The target was the antidote protein of a plasmid maintenance system from Clostridiaceae, and the binder was a 125-residue nanobody.

Target sequence: MLKLDIFKLRLSQARACLSVEELATKAEIARISLSRILNGESNATPKTIGKLAKALDVDVTELLKDEE

Starting nanobody sequence: QVQLVESGGGSVQAGGSLRLSCAASGKVLGIIGAGWFRQAPGKEREGVAALVVADGETYYADSVKGRFTVSLDNAKNTVYLQMNSLKPEDTALYYCAAVVKIRLSSGRVVGLYYWGQGTQVTVSA

In silico complex, binder last:
């Protein structure tokens, strides 16, 4: 199961030098949807995780929680 | 070469405080993002706190909100985690991670990910 690590996402956001608004735009995700994911109010779907990885120019596995 | 060196771990009784430090050694141009992660025995490593310089914001896991504070001293290239009101469930190996700006031999400036080796925090009842 793909589980987004919001803290790894924050590190990748920092590397890309993107605000939350810029990340949402580049990933083609509604700003409020991204905010809910970042606040832990909703889970990201595999499709949304893929869009984030593409926008941040990282492999999807760099954004996922460690297994085990 | 750049290394992250953690310090400040140790043993403390519940209700106590500790401050973790994570210093970037080597030739660095600055830290642009940082995070703290922890791993308790037999559990997955989990994110605890993050700081993003570009937006000036800090972020926390629900389990530590109001008790932990992440901060950055860019003059010292050091990230801190102030941990107050510690609970036995905070016992874990704590890792810092950072996005560090460095200058490559080509002259190009890049941000690279670094992880520390971990520092143990033990909170007894």

The site centered on a helical stretch of the target, where hydrophobic Phe7, Leu11 and Ala14 lay among positively charged Lys8, Arg10 and Arg15. The starting nanobody covered it with CDR2, CDR3 and framework residues such as Phe37, while framework Arg45 formed a salt bridge with target Asp66. Numbering is sequential along each chain, rather than by an antibody scheme.

All structures and outcomes here were computed, and none was measured experimentally. Each mutant carried substitutions in the nanobody and was compared with the running best, initially the starting design.

## Mutant 1: G111T

When G111T was introduced, predicted binding weakened. Gly111 in CDR3 had made a backbone hydrogen bond to target Arg15, whereas threonine only grazed that residue. The bond was apparently lost with nothing to replace it, and the starting design was kept.

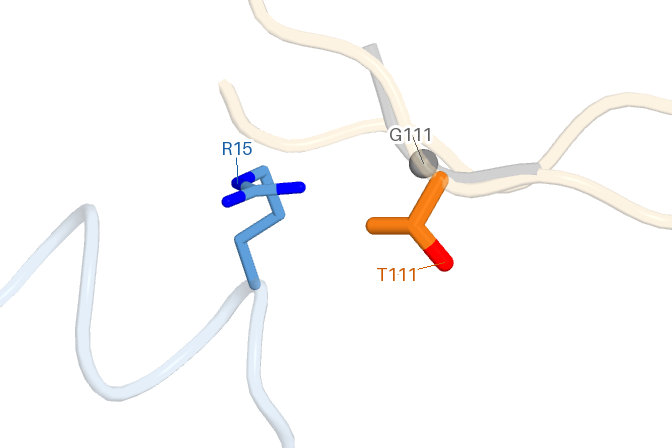
G111T beside target Arg15, with the old side chain in gray, the new one in orange and target residues in blue. Here and below, any dashes link polar atoms that lie close in one sampled model; some don't hold up in repeat predictions, and the text doesn't count them.

## Mutant 2: Y59D+G111P

Y59D+G111P raised the predicted affinity. In CDR2, Asp59 replaced the tyrosine's hydrogen bond to target Arg10 with a salt bridge, and the binder's Asp55 gained one to the same arginine. Pro111 gave up the backbone bond to target Arg15 but rested against that residue. Charge pairing and added packing could both have helped, and the mutant became the running best.

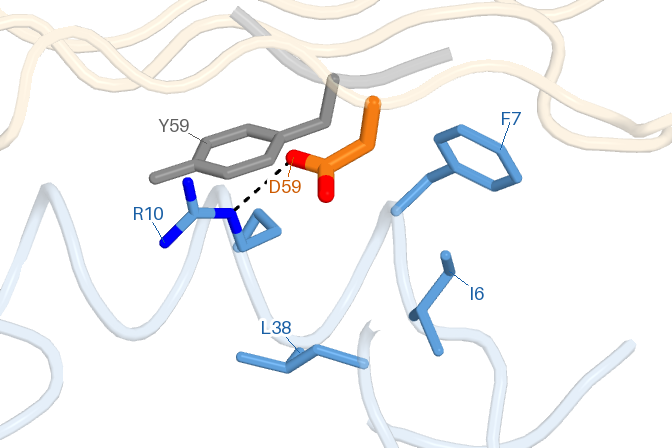
Y59D with target Ile6, Phe7, Arg10 and Leu38.

## Mutant 3: D59Y+P111G+Y113E

D59Y+P111G+Y113E made the binder inferior to the running best in the model. The two reversions restored the original hydrogen bonds, but the salt bridges from Asp59 and Asp55 to target Arg10 disappeared. In CDR3, Tyr113 had touched target Leu11, Ser12 and Arg15 and hydrogen-bonded to Ser12; Glu113 here only brushed Leu11. Any of these losses could have mattered.

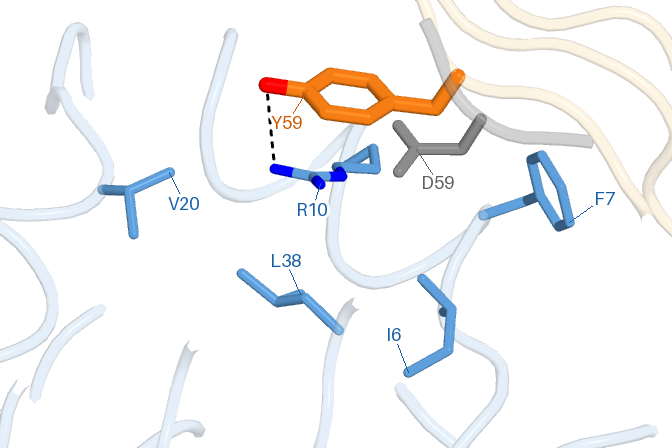
D59Y with target Ile6, Phe7, Arg10, Val20 and Leu38.

## Mutant 4: G35I+D55E

G35I+D55E was predicted to bind more loosely. Ile35 in CDR1 reached target Phe7 and Leu11, but the binder's Phe37 lost both, suggesting that one contact had merely displaced another. The longer Glu55 lay against target Ser19, without the aspartate's salt bridge to Arg10 or hydrogen bond to Gln13. Keeping the charge had not kept the interactions.

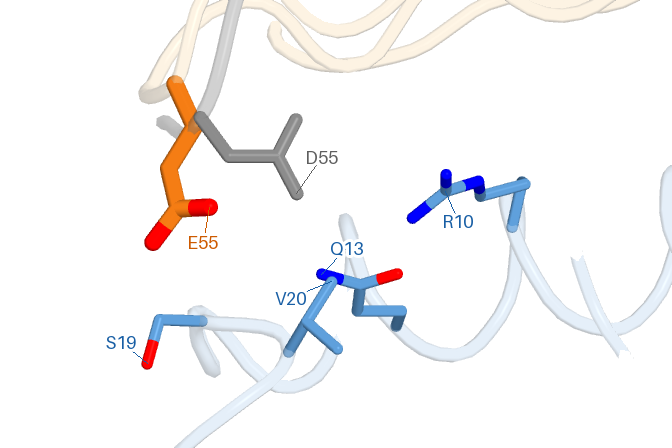
D55E with target Arg10, Gln13, Ser19 and Val20.

## Mutant 5: D59Y+A97V+P111D

Modelling D59Y+A97V+P111D suggested much poorer binding. Tyr59 again offered target Arg10 a hydrogen bond in place of a salt bridge. Asp111 bonded to target Arg15 through its backbone, forming no ion pair despite its charge. Val97 in CDR3 met target Leu11 more fully than alanine had, but the binder's Val99 lost target Ala14. The contributions could not be separated.

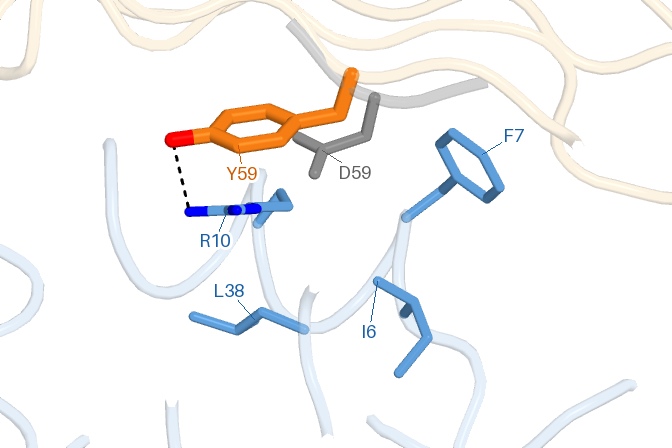
D59Y with target Ile6, Phe7, Arg10 and Leu38.

## Mutant 6: D59E+A97W+P111T

With D59E+A97W+P111T, predicted binding was greatly weakened. Glu59 kept the salt bridge to target Arg10 and also reached Ile6 and Phe7, while Thr111 traded target Arg15 for Cys17. Trp97 touched target Leu11, but the binder's Phe37 and Val99 both lost it. The large indole may have pushed these neighbors away.

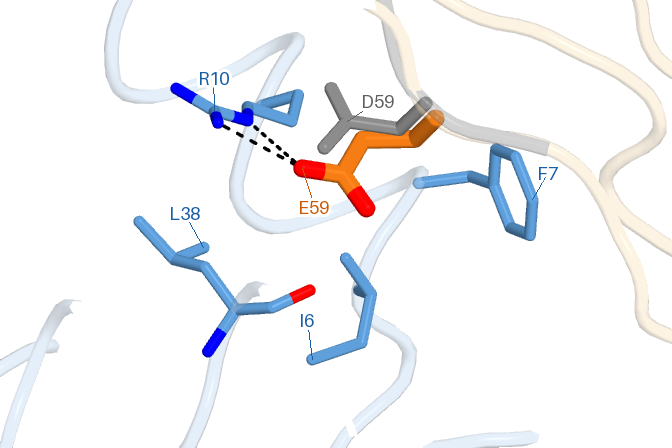
D59E with target Ile6, Phe7, Arg10 and Leu38.

## Mutant 7: A54I

In silico, A54I increased affinity. Ala54 in CDR2 had made no lasting contact, whereas isoleucine reached Leu18 in a target loop. The binder's Asp55 also gained a hydrogen bond to the backbone of target Val20. The new hydrophobic contact probably extended the interface and steadied CDR2, and this mutant became the running best.

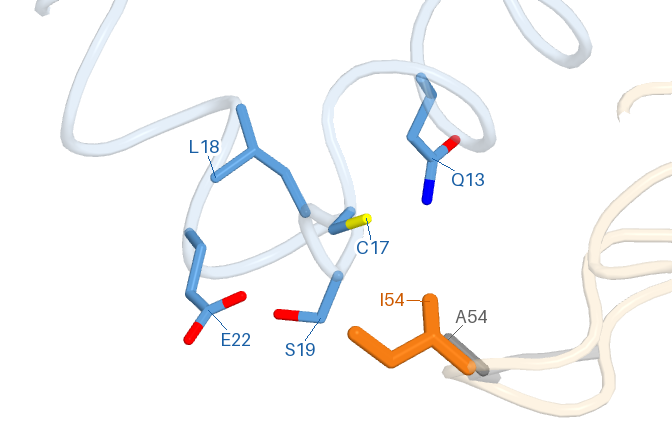
A54I with target Gln13, Cys17, Leu18, Ser19 and Glu22.

## Mutant 8: G35F+I54N

G35F+I54N left the binder far inferior to the running best, according to the prediction. Polar Asn54 touched target Ser19 and gave up the hydrophobic contact with Leu18. Phe35 pressed against target Arg10 and Leu11, while the binder's Phe37 lost Lys8 and Leu11. As with isoleucine, a side chain at position 35 seemed to compete with Phe37.

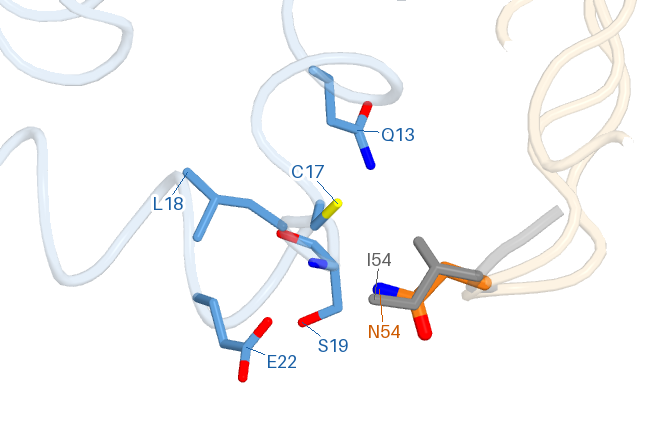
I54N with target Gln13, Cys17, Leu18, Ser19 and Glu22.

## Mutant 9: G35H

G35H was expected to bind much more loosely. Histidine contacted target Arg10 and Leu11, where glycine had only skimmed Leu11, but the binder's Phe37 lost target Lys8 and Val99 lost Leu11. This single substitution supported the inference that glycine left room needed by the target helix.

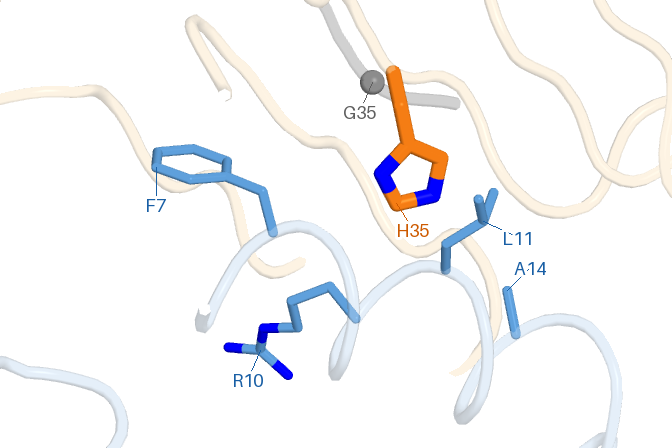
G35H with target Phe7, Arg10, Leu11 and Ala14.

## Mutant 10: G30S

The calculation for G30S suggested essentially unchanged binding. Neither glycine nor serine at this CDR1 position held a contact with the target. Elsewhere, the binder's Ile54 gained target Ser19 and its Glu57 lost a salt bridge to target Arg10, with little net effect. The running best was retained.

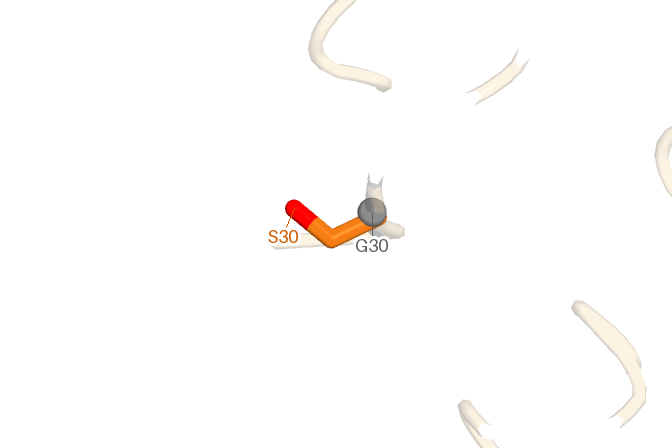
G30S, with no target residue close enough to be drawn.

## Mutant 11: V99G

Introducing V99G sharply weakened predicted binding. Val99 in CDR3 had nestled against target Leu11, Ala14 and Arg15, and glycine kept none of these contacts. The binder's Tyr113 also lost a hydrogen bond to target Ser12. New contacts from the binder's Ile32 and Ala97 evidently could not make up for the missing hydrophobic side chain.

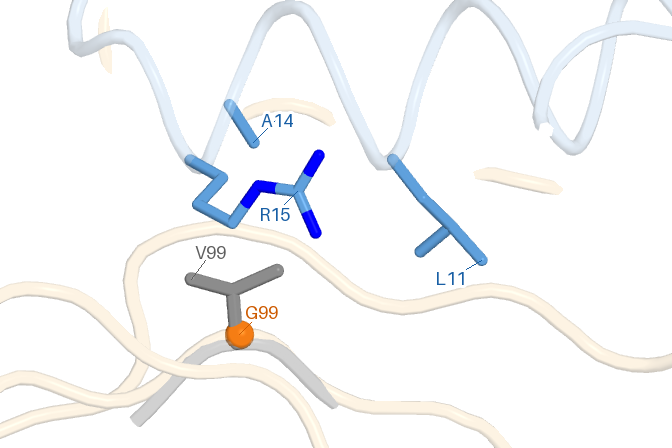
V99G with target Leu11, Ala14 and Arg15.

## Mutant 12: I32N+I54A+Y113L

I32N+I54A+Y113L left the computed affinity about the same. Ala54 lost target Leu18, and Leu113 kept target Leu11 but not the tyrosine's contact with Arg15 or its hydrogen bonds to Ser12. Asn32 in CDR1 and Ala97 moved closer to target Ala14 and Leu11, respectively. These modest gains did not clearly explain why the losses were tolerated. The mutant was not carried forward.

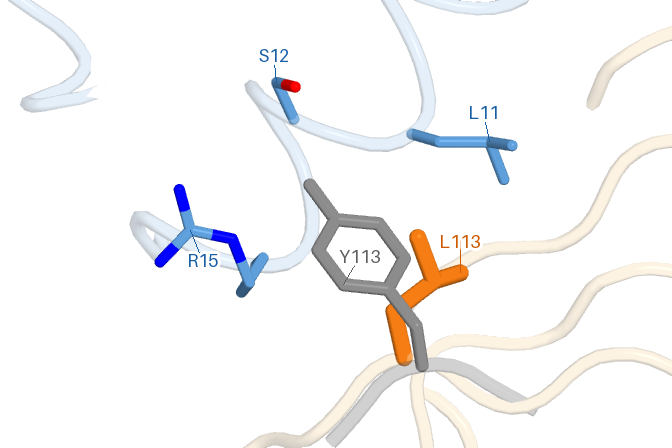
Y113L with target Leu11, Ser12 and Arg15.

## Mutant 13: V52I+E57K+D59E

V52I+E57K+D59E, all in CDR2, made the binder markedly inferior in the model. Lys57 replaced a salt bridge to target Arg10 with a positive charge beside it, which was probably unfavorable. Glu59 kept its own bridge and added target Phe7. Ile52 added target Leu11, but the binder's Ala50 lost Arg10 and Asp55 lost its bond to target Val20, so crowding may also have contributed.

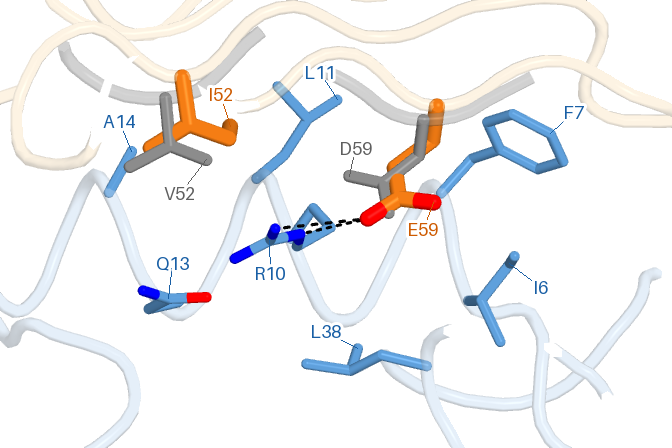
D59E and V52I with target Ile6, Phe7, Arg10, Leu11, Gln13, Ala14 and Leu38.

## Mutant 14: I32A+D59Y

I32A+D59Y was predicted to bind far more loosely. Ala32, like the isoleucine before it, had only marginal contact with the target. Tyr59 lay against target Ile6, Phe7, Leu38 and Asn39 and left Arg10 altogether. Losing the arginine was the more visible cost, although an effect of Ala32 on CDR1 could not be excluded.

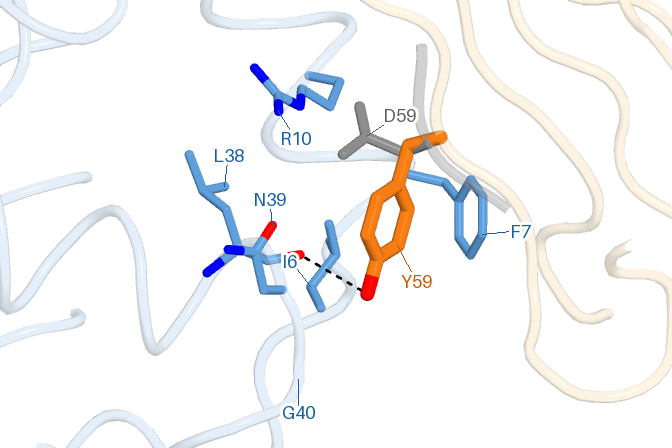
D59Y with target Ile6, Phe7, Arg10, Leu38, Asn39 and Gly40.

## Mutant 15: E57T

Modelling E57T indicated little change in binding. Threonine lost the glutamate's salt bridge to target Arg10, while the binder's Ile54 and Asp55 gained contact with target Ser19. The bridge was probably dispensable because Asp55 and Asp59 already paired with that arginine. The running best kept Glu57.

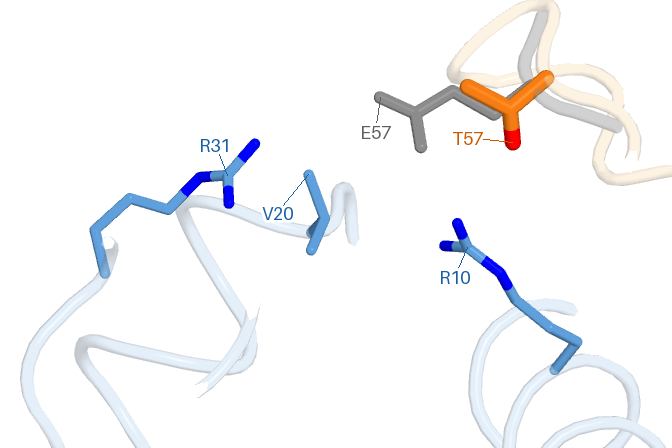
E57T with target Arg10, Val20 and Arg31.

## Mutant 16: G30S+D59Q+Y113E

When G30S+D59Q+Y113E was introduced, predicted binding improved. Gln59 exchanged the salt bridge to target Arg10 for a hydrogen bond and also reached Ile6 and Leu38. The binder's Glu57 now bonded to Arg10 through its backbone and formed a salt bridge with target Arg31. Glu113 lost the hydrogen bonds to target Ser12 but kept Leu11 and paired with Arg15.

That ion pair had been absent in mutant 3, so the behavior of Glu113 apparently depended on its surroundings. Ser30 made no contact and had been neutral alone, which pointed to positions 59 and 113 without distinguishing them. All three substitutions entered the running best.

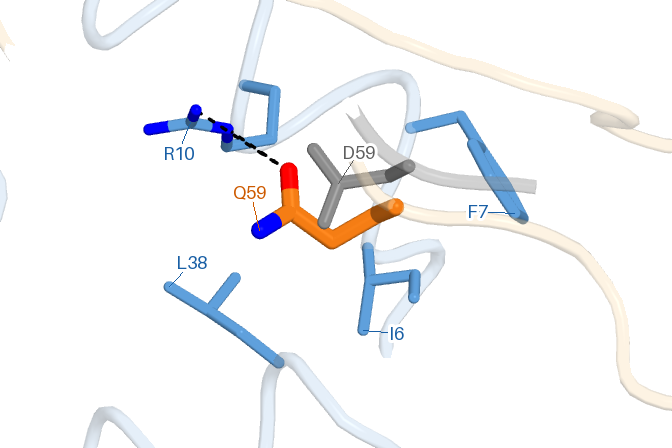
D59Q with target Ile6, Phe7, Arg10 and Leu38.

## Mutant 17: A34L+A50I+I54Y

In silico, A34L+A50I+I54Y greatly lowered affinity. Leu34 in CDR1 remained at the fringe of target Leu11. Ile50 in CDR2 added target Phe7 and Leu11 to its contact with Arg10, while Tyr54 kept target Ser19 but lost Leu18. The salt bridges from the binder's Asp55 to target Arg10 and Glu57 to target Arg31 broke, although Glu57 paired with Arg10 again. The added bulk may have shifted CDR2.

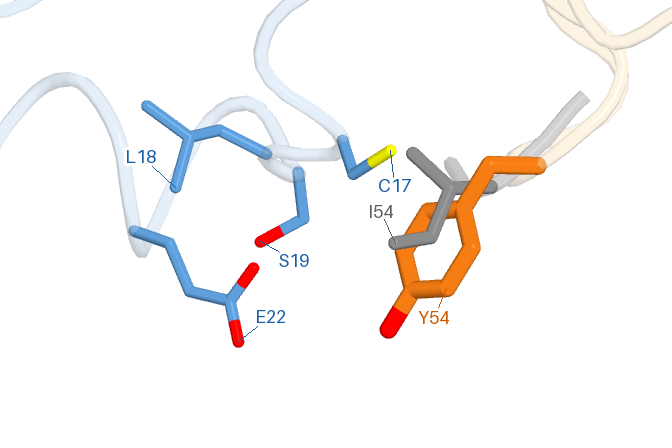
I54Y with target Cys17, Leu18, Ser19 and Glu22.

## Mutant 18: A97L

A97L made the binder inferior to the running best in the calculation. Ala97 by now touched target Leu11, and leucine found no additional partner. Meanwhile the binder's Phe37, Glu44 and Ala50 lost target Lys8, Asp66 and Arg10, respectively. The larger side chain probably held the surfaces apart, consistent with the mutants carrying valine or tryptophan here.

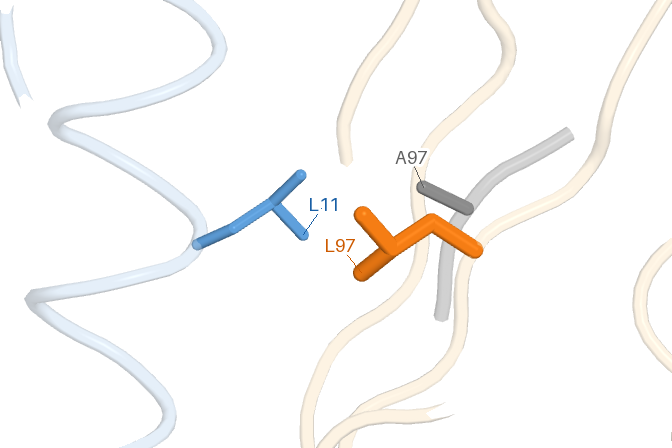
A97L with target Leu11.

## Mutant 19: V52P

V52P was expected to bind more loosely. Proline kept the valine's contact with target Arg10 but lost Ala14. The binder's Asp55 lost its salt bridge to Arg10, and Glu57 lost its bonds to target Arg10 and Arg31. Despite new contacts with target Cys17 and Leu38 elsewhere, the constrained backbone probably misplaced these acidic residues.

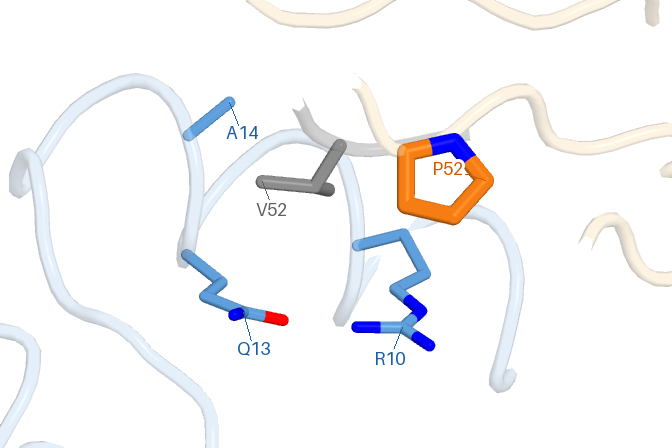
V52P with target Arg10, Gln13 and Ala14.

## The best design and what the target favors

Mutant 16 was the best overall, differing from the start by G30S+A54I+Y59Q+G111P+Y113E. It was predicted to bind far better than the starting nanobody, and its interface was modelled with confidence.

Final nanobody sequence: QVQLVESGGGSVQAGGSLRLSCAASGKVLSIIGAGWFRQAPGKEREGVAALVVIDGETQYADSVKGRFTVSLDNAKNTVYLQMNSLKPEDTALYYCAAVVKIRLSSGRVVPLEYWGQGTQVTVSA

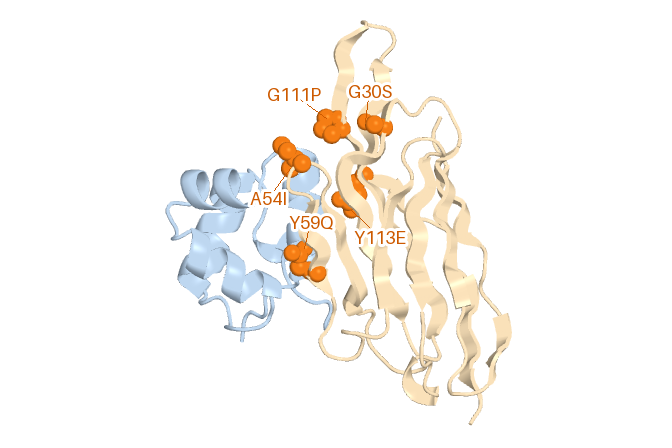
The final complex, with the target in pale blue, the binder in pale orange and the side chains that differ from the start as orange spheres.

The predictions favored a close hydrophobic fit around target Phe7, Leu11 and Ala14, provided by the binder's Phe37, Val52 and Val99, with small residues at 35 and 97 apparently leaving room for the helix. At the edge, they favored an aliphatic side chain at binder position 54 to meet target Leu18, although one combination tolerated its loss.

Around this core, they favored acidic or polar partners for the target's arginines. Asp55 and Gln59 engaged Arg10, Glu57 reached Arg31, and Glu113 paired with Arg15, against which Pro111 also rested. Aspartate also served at 59. Support for the residues at 59, 111 and 113 came from combinations, and not every salt bridge was needed.

The predictions argued against bulk at binder positions 35 and 97, glycine at 99, proline at 52 and threonine at 111. Less certainly, because other substitutions accompanied them, they disfavored lysine at 57, glutamate at 55, tyrosine or glutamate at 59, and asparagine or tyrosine at 54. Larger side chains were favored where they reached unused target surface without displacing the contacts around Leu11 and Arg10.